The starting design was an antibody Fv against the small subunit of exodeoxyribonuclease 7 from Erysipelotrichaceae. It sat mostly against the target's helices, using CDR-H3 and the light chain loops.

Target sequence: MENKMTFRERMNRLDTVVNQLERNEVELEDAIDLLKEALTIVKSCDEQLQGFEAQVAQLIGDEGEAEHE

Starting Fv: VH: QVQLQQPGTELVKPGASVKLSCKASGYTFTSSDMHWVKQRPGQGLEWIGHINAGSGDTNYNEKFKRMATLTVDKSSSTAYMQLSSLTSEDSAVYYCARSLVPGSVLLKYWGQGTSVTVSS VL: EIQMTQTTSSLSASLGDRVTISCRASQDLDGNLNWYQQKPDGTVKLLIYYADNLASGVPSRFSGSGSGTDYSLTISNLEQEDIATYFCQQVLSTPWTFGGGTKLEIK

Nothing here was measured: the structures are models, and every effect on binding is a computational judgment of the modelled interface. Binder residues are tagged HC (heavy chain) or LC (light chain) and numbered sequentially along each chain, not by an antibody scheme.

In CDR-H3, HC L100 and V101 rested on a target patch around L34, HC S104 and V105 hydrogen bonded to target E37, and HC K108 and Y109 engaged target D30. LC Y49, Y50, L54 and S56 lay along the target from E29 to T40, while LC D28 and D30 paired with target K4 and R10. Each candidate was made from, and compared with, the best design so far, called the parent.

The first candidate was HC R98E, at a CDR-H3 arginine that only grazed target D30. The charge reversal was predicted to be harmless, though no improvement. The glutamate made no steady contact, so this position probably contributed little directly, and the parent stayed.

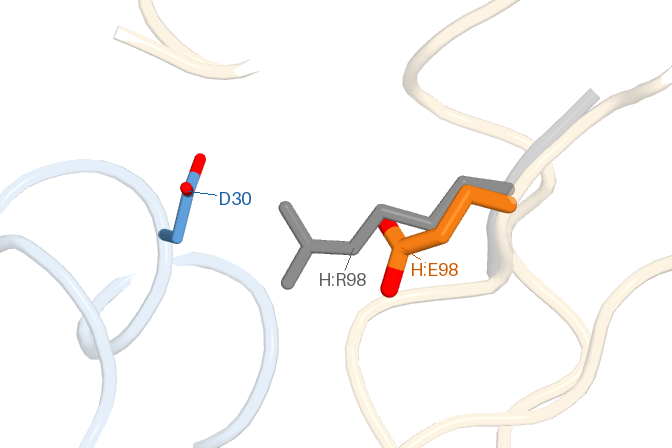
HC R98E beside target D30, with the old side chain gray, the new one orange and target residues blue. Throughout, dashed lines are the polar contacts of just the one model drawn; only those that persist from model to model count as bonds in the text.

LC N32D changed a CDR-L1 asparagine that had no consistent contact with the target. It was predicted to be helpful and became the parent. The aspartate formed salt bridges with target R10 and R13, and the backbone of LC V91 gained a hydrogen bond to target R13. Aspartate is nearly the same shape as asparagine, so it likely supplied a complementary charge without needing extra room.

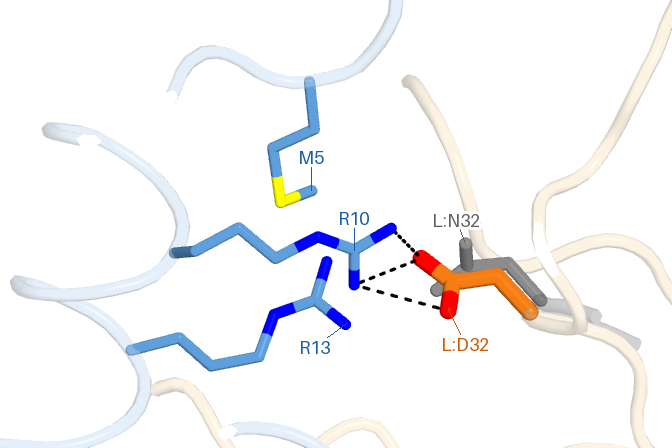
LC N32D with target M5, R10 and R13.

Next came HC P102L, HC V105R and LC D30N together. The proline had rested on target Q20, the valine lay against target R13 with its backbone bonded to E37, and the aspartate bridged to target R10 and hydrogen bonded to S44. This set was predicted to be very harmful, and no reliable bound structure emerged. Putting an arginine beside target R13 while removing an acid near R10 could have spoiled the charge match, but the mutations were not separated.

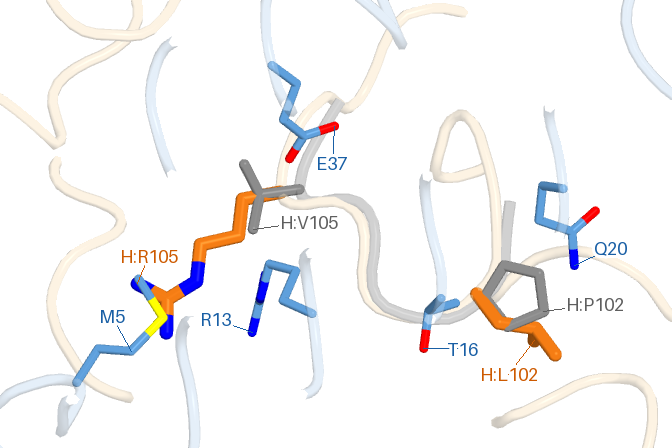
HC V105R and HC P102L with target M5, R13, T16, Q20 and E37.

HC L106Q replaced a leucine lying against target D33 and E37. The swap was predicted to be harmless, and the parent was unchanged. The glutamine hydrogen bonded to target E37 and the backbone of D33, while LC Y50 lost its own bond to E37 and LC S56 let go of target E29. Gains and losses may simply have cancelled.

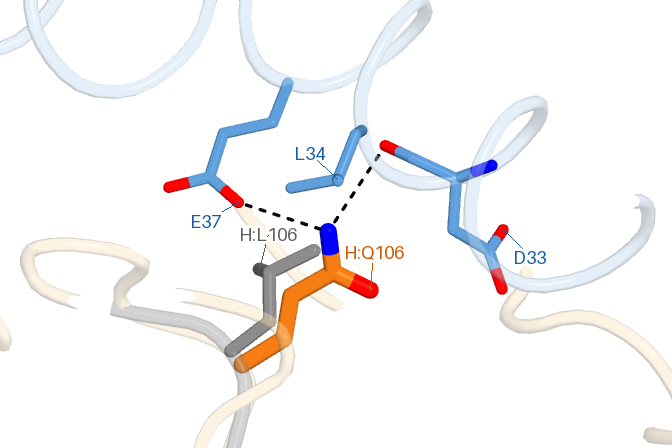
HC L106Q with target D33, L34 and E37.

Another candidate combined HC Y109F, LC S56M and LC V91E. The tyrosine had hydrogen bonded to target D30, the serine to target D33 and the backbone of E29, and the valine's backbone to target R13. The combination was predicted to be strongly harmful, with no dependable placement of the Fv. Phenylalanine and methionine both lack the hydroxyl that served this acidic stretch, a plausible cost, although the new glutamate could also have been responsible.

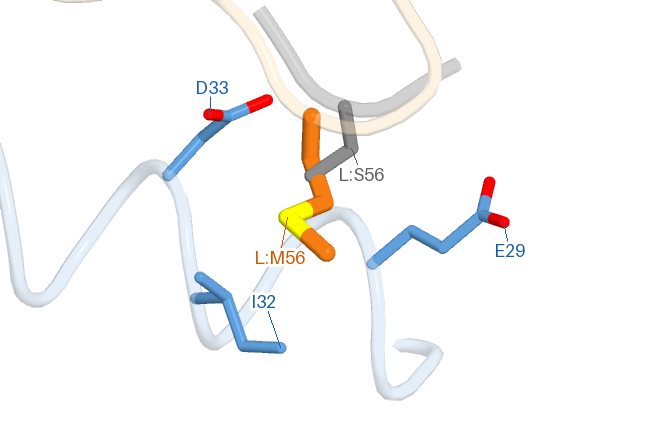
LC S56M with target E29, I32 and D33.

HC V101I, HC L106M and LC A55G altered a valine touching target V17, Q20 and L34, the leucine on target D33 and E37, and an alanine just brushing target D33. Together they were predicted to be harmful. The isoleucine additionally reached target T16, but the methionine retained only E37, and HC V105 lost its hold on target R13 and E37. The longer side chains may have nudged CDR-H3 out of place, though the glycine's part was unknown.

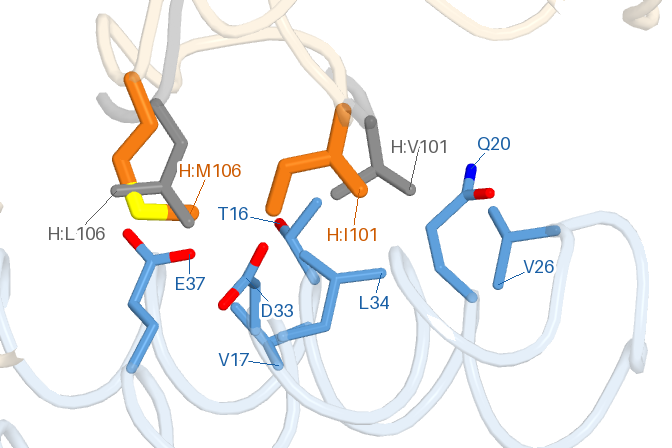
HC V101I and HC L106M with target T16, V17, Q20, V26, D33, L34 and E37.

HC V105A was paired with LC L54S. Both old residues made backbone hydrogen bonds, to target E37 and K36 respectively, and the valine also leaned on target R13. Trimming them was predicted to be harmless, without displacing the parent. Both backbone bonds survived, which may explain the tolerance. Target R13 lost the valine contact and its salt bridge to LC D32, while LC S93 picked up target N3.

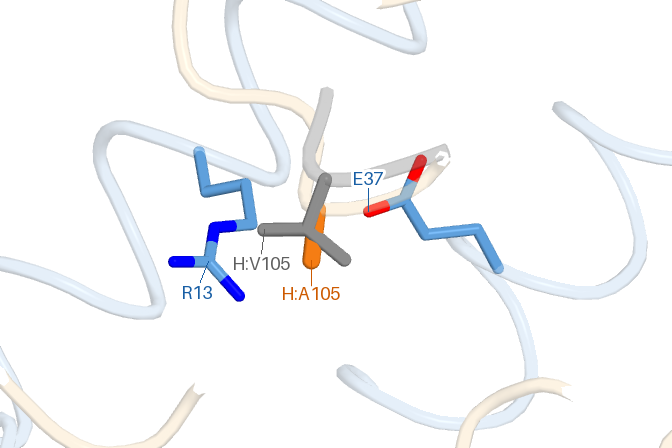
HC V105A with target R13 and E37.

HC V105D and LC D32F changed that same valine and the aspartate bridging target R10 and R13. The pair was predicted to be harmful. The new HC aspartate bridged to target R13 but sat near the like charge of E37. The phenylalanine touched target S44 instead of pairing with the arginines, and LC V91 lost its bond to target R13. Relocating the acid apparently did not make up for removing it from CDR-L1.

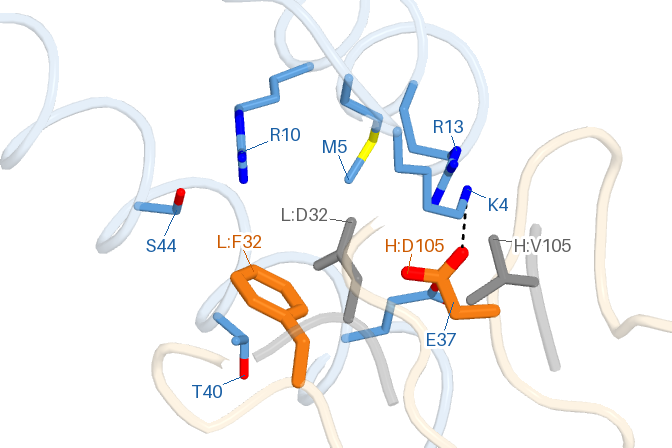
LC D32F and HC V105D with target K4, M5, R10, R13, E37, T40 and S44.

LC L54W put a tryptophan in place of the leucine whose backbone bonded to target K36. For all its bulk, it was predicted to be harmless and brought no gain. The same bond remained and nothing was added, suggesting that this side chain stayed clear of the target.

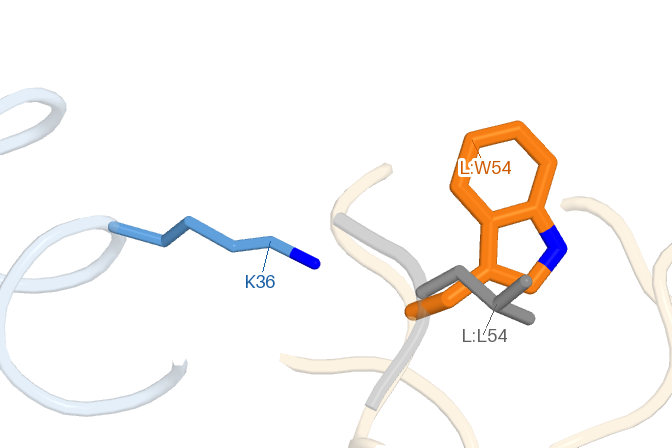
LC L54W with target K36.

HC S104K with LC D32Y replaced the serine bonded to target E37 and the aspartate paired with target R10 and R13. This candidate was predicted to be severely harmful, and its binding arrangement could not be modelled with confidence. Lysine might seem a natural partner for E37, but it needs far more room than serine, and tyrosine lacks the charge that suited the arginines. Either could have been the problem.

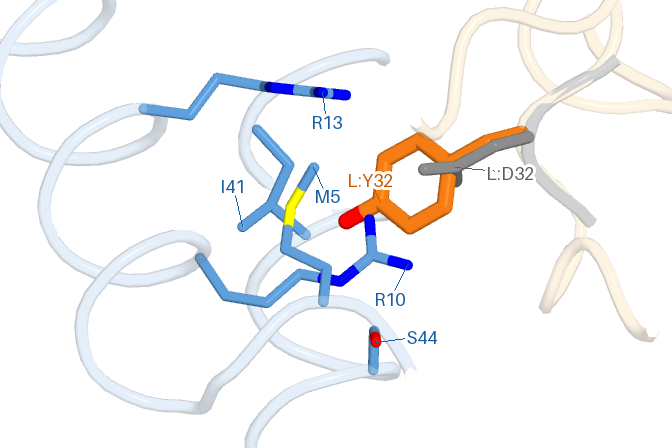
LC D32Y, with the candidate overlaid on the parent's pose, near target M5, R10, R13, I41 and S44.

HC P102A, HC L106Q and LC Q27N then changed the proline on target Q20, the leucine on target D33 and E37, and a glutamine with no lasting contact. The trio was predicted to be helpful, and all three were carried forward. The alanine kept the Q20 contact, the new glutamine bonded to target E37 and the D33 backbone, and the asparagine only skimmed target E2. HC S31 also settled against target N24, although HC K108 lost its bridge to target D33. Since HC L106Q alone had been neutral, the gain presumably needed at least one of its companions, but the contacts did not show why.

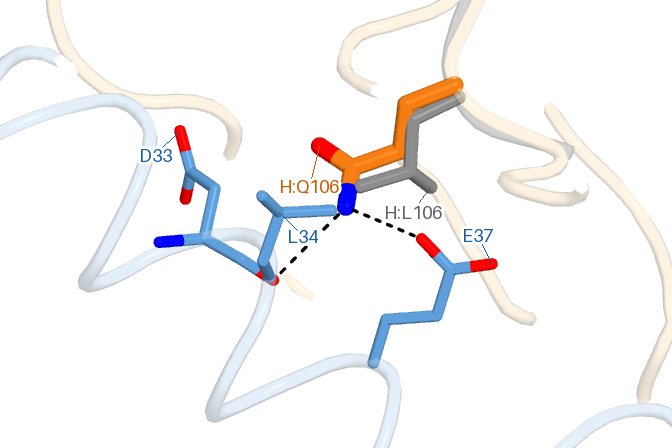
HC L106Q with target D33, L34 and E37.

On this parent, HC A102G, LC N27Q and LC D32F altered the alanine on target Q20, the asparagine near target E2 and the aspartate at target R10 and R13. The result was predicted to be very harmful. Glycine hardly reached Q20, and the restored glutamine remained peripheral. Phenylalanine lay against target M5, R13 and S44 but could form no salt bridges. Nonpolar contact seemed a poor substitute for charge here, though a looser CDR-H3 may have added to the loss.

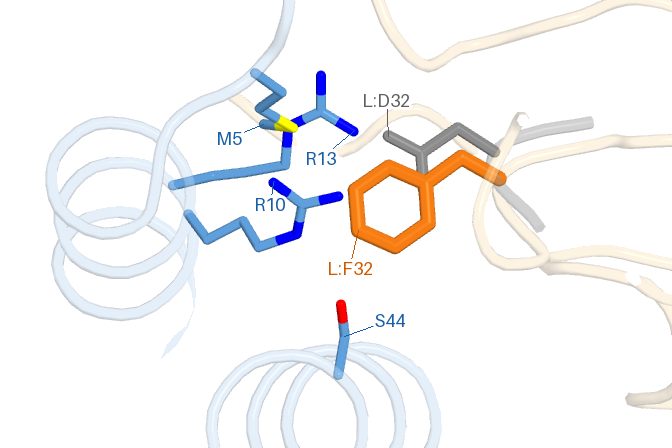
LC D32F with target M5, R10, R13 and S44.

HC S104N, LC L29Y and LC A55P followed. The serine had bonded to target E37, while the leucine and alanine only grazed target R10 and D33. These were predicted to be highly harmful as a group. The asparagine still bonded to E37, and the light chain gained contacts at target N3 and K4, but HC A102 came off target Q20 and HC S31 off target N24. The larger residue may have shifted CDR-H3, or the proline may have strained CDR-L2.

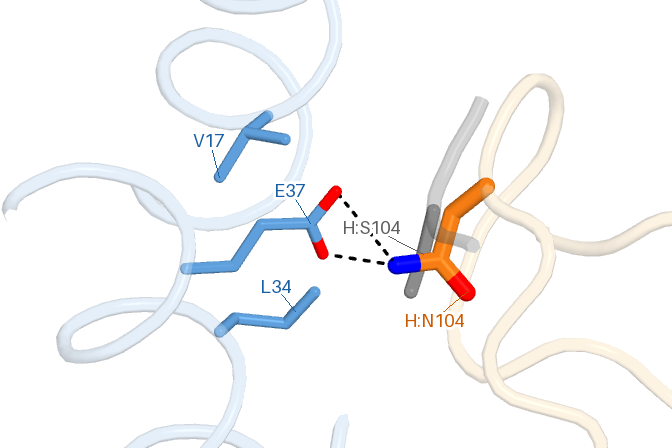
HC S104N with target V17, L34 and E37.

HC S104N was also tried with LC D32G and LC V91P, at the serine on target E37, the aspartate on target R10 and R13, and the valine whose backbone bonded to R13. This too was predicted to be very harmful. Neither new LC residue held the target. The asparagine kept its E37 bond, but the contacts with target Q20 and N24 noted above slipped again, a repeat that cast suspicion on HC S104N. New salt bridges from HC R98 and K108 to target D30 and D33 evidently did not compensate.

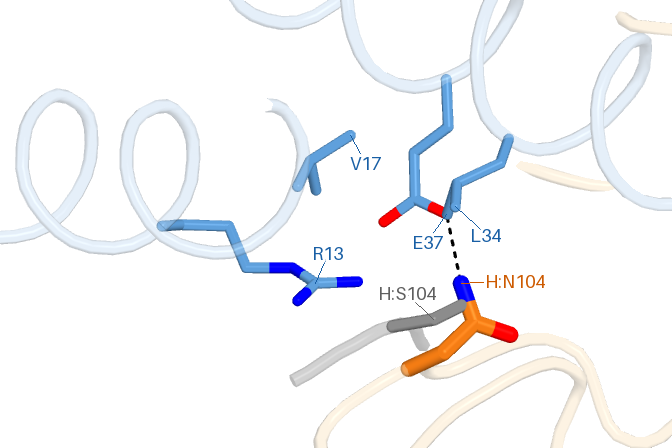
HC S104N with target R13, V17, L34 and E37.

HC V101F and HC S104R enlarged the valine against target Q20 and L34 and the serine at target E37. The pair was predicted to be extremely harmful, leaving no trustworthy model of the complex. Crowding where CDR-H3 met the helices was a likely cause, though neither mutation was tested alone.

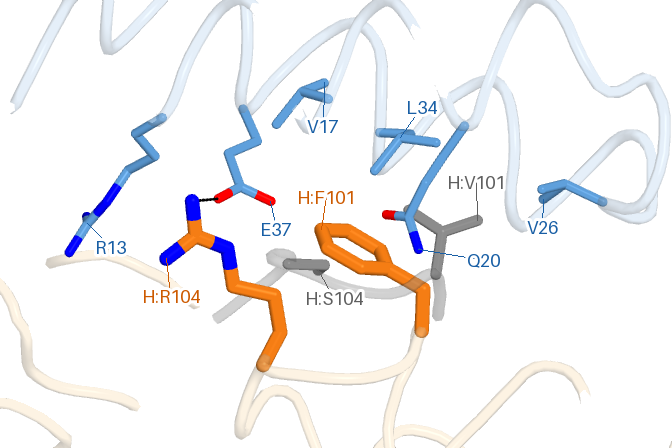
HC V101F and HC S104R with target R13, V17, Q20, V26, L34 and E37.

HC S31Q and LC L29Y changed the serine against target N24 and the leucine that lightly touched target R10. They were predicted to be helpful, giving a new parent. The glutamine stayed on N24, and the tyrosine itself hardly touched the target. However, LC I2 met target N3, while LC D30 bonded backbone to backbone with N3, lay against target K4 and was no longer close to the like charge of target E47. The same N3 and K4 contacts had appeared with LC L29Y before, so the tyrosine may have repositioned CDR-L1, although its share of the gain was not isolated.

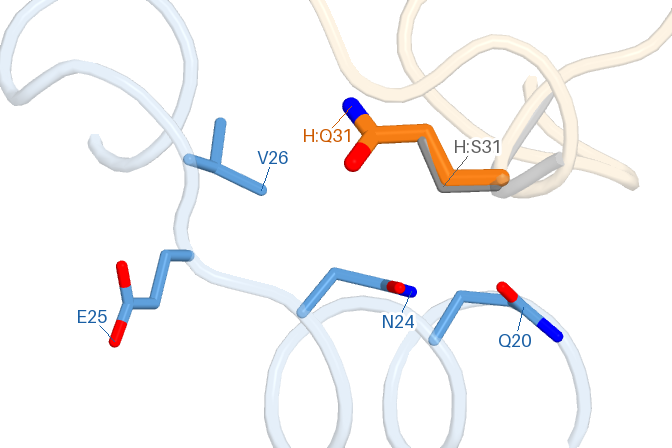
HC S31Q with target Q20, N24, E25 and V26.

LC L54Q replaced the leucine bonded through its backbone to target K36. Glutamine was predicted to be harmless and no better, so it was not kept. The bond persisted, as it had with serine and tryptophan, consistent with only the backbone mattering here.

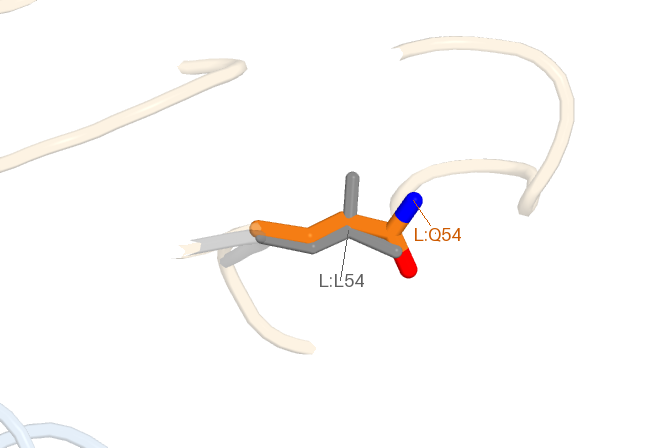
LC L54Q, with no target residue close enough to be drawn.

The best design overall carried HC S31Q, P102A and L106Q with LC Q27N, L29Y and N32D. Its interface was confidently modelled, and it was predicted to bind far better than the start.

Final Fv: VH: QVQLQQPGTELVKPGASVKLSCKASGYTFTQSDMHWVKQRPGQGLEWIGHINAGSGDTNYNEKFKRMATLTVDKSSSTAYMQLSSLTSEDSAVYYCARSLVAGSVQLKYWGQGTSVTVSS VL: EIQMTQTTSSLSASLGDRVTISCRASNDYDGDLNWYQQKPDGTVKLLIYYADNLASGVPSRFSGSGSGTDYSLTISNLEQEDIATYFCQQVLSTPWTFGGGTKLEIK

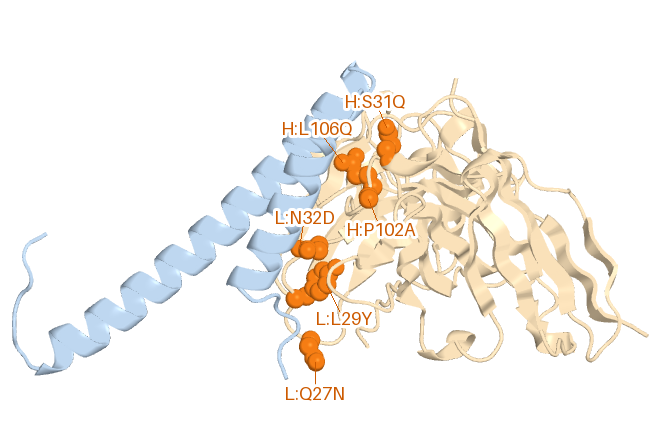
The final complex, with the target pale blue, the binder pale orange and the side chains that differ from the start as orange spheres.

For this target, the predictions favored meeting the basic patch of K4, R10 and R13 with aspartates at LC 30 and LC 32. The case for LC D32 was clearest: it helped on its own, and every candidate that replaced it with an aromatic residue or glycine fared worse, albeit with other mutations present. Along the acidic stretch of target E29, D30, D33 and E37, the favored design used hydrogen bond donors, namely HC S104, Q106 and Y109 and LC Y49 and S56, with HC K108 supplying a positive charge. LC Y50 spanned target R13, E37 and T40, and modest nonpolar side chains at HC 100 to 102 covered target L34 and Q20.

The predictions argued, less firmly because the mutations came in groups, against enlarging HC V101 or S104, putting a charge at HC 105, or removing the hydroxyls at HC 109 and LC 56. They left LC 54 free to vary, and favored keeping the backbone bonds that it, HC 105 and LC 91 made to target K36, E37 and R13.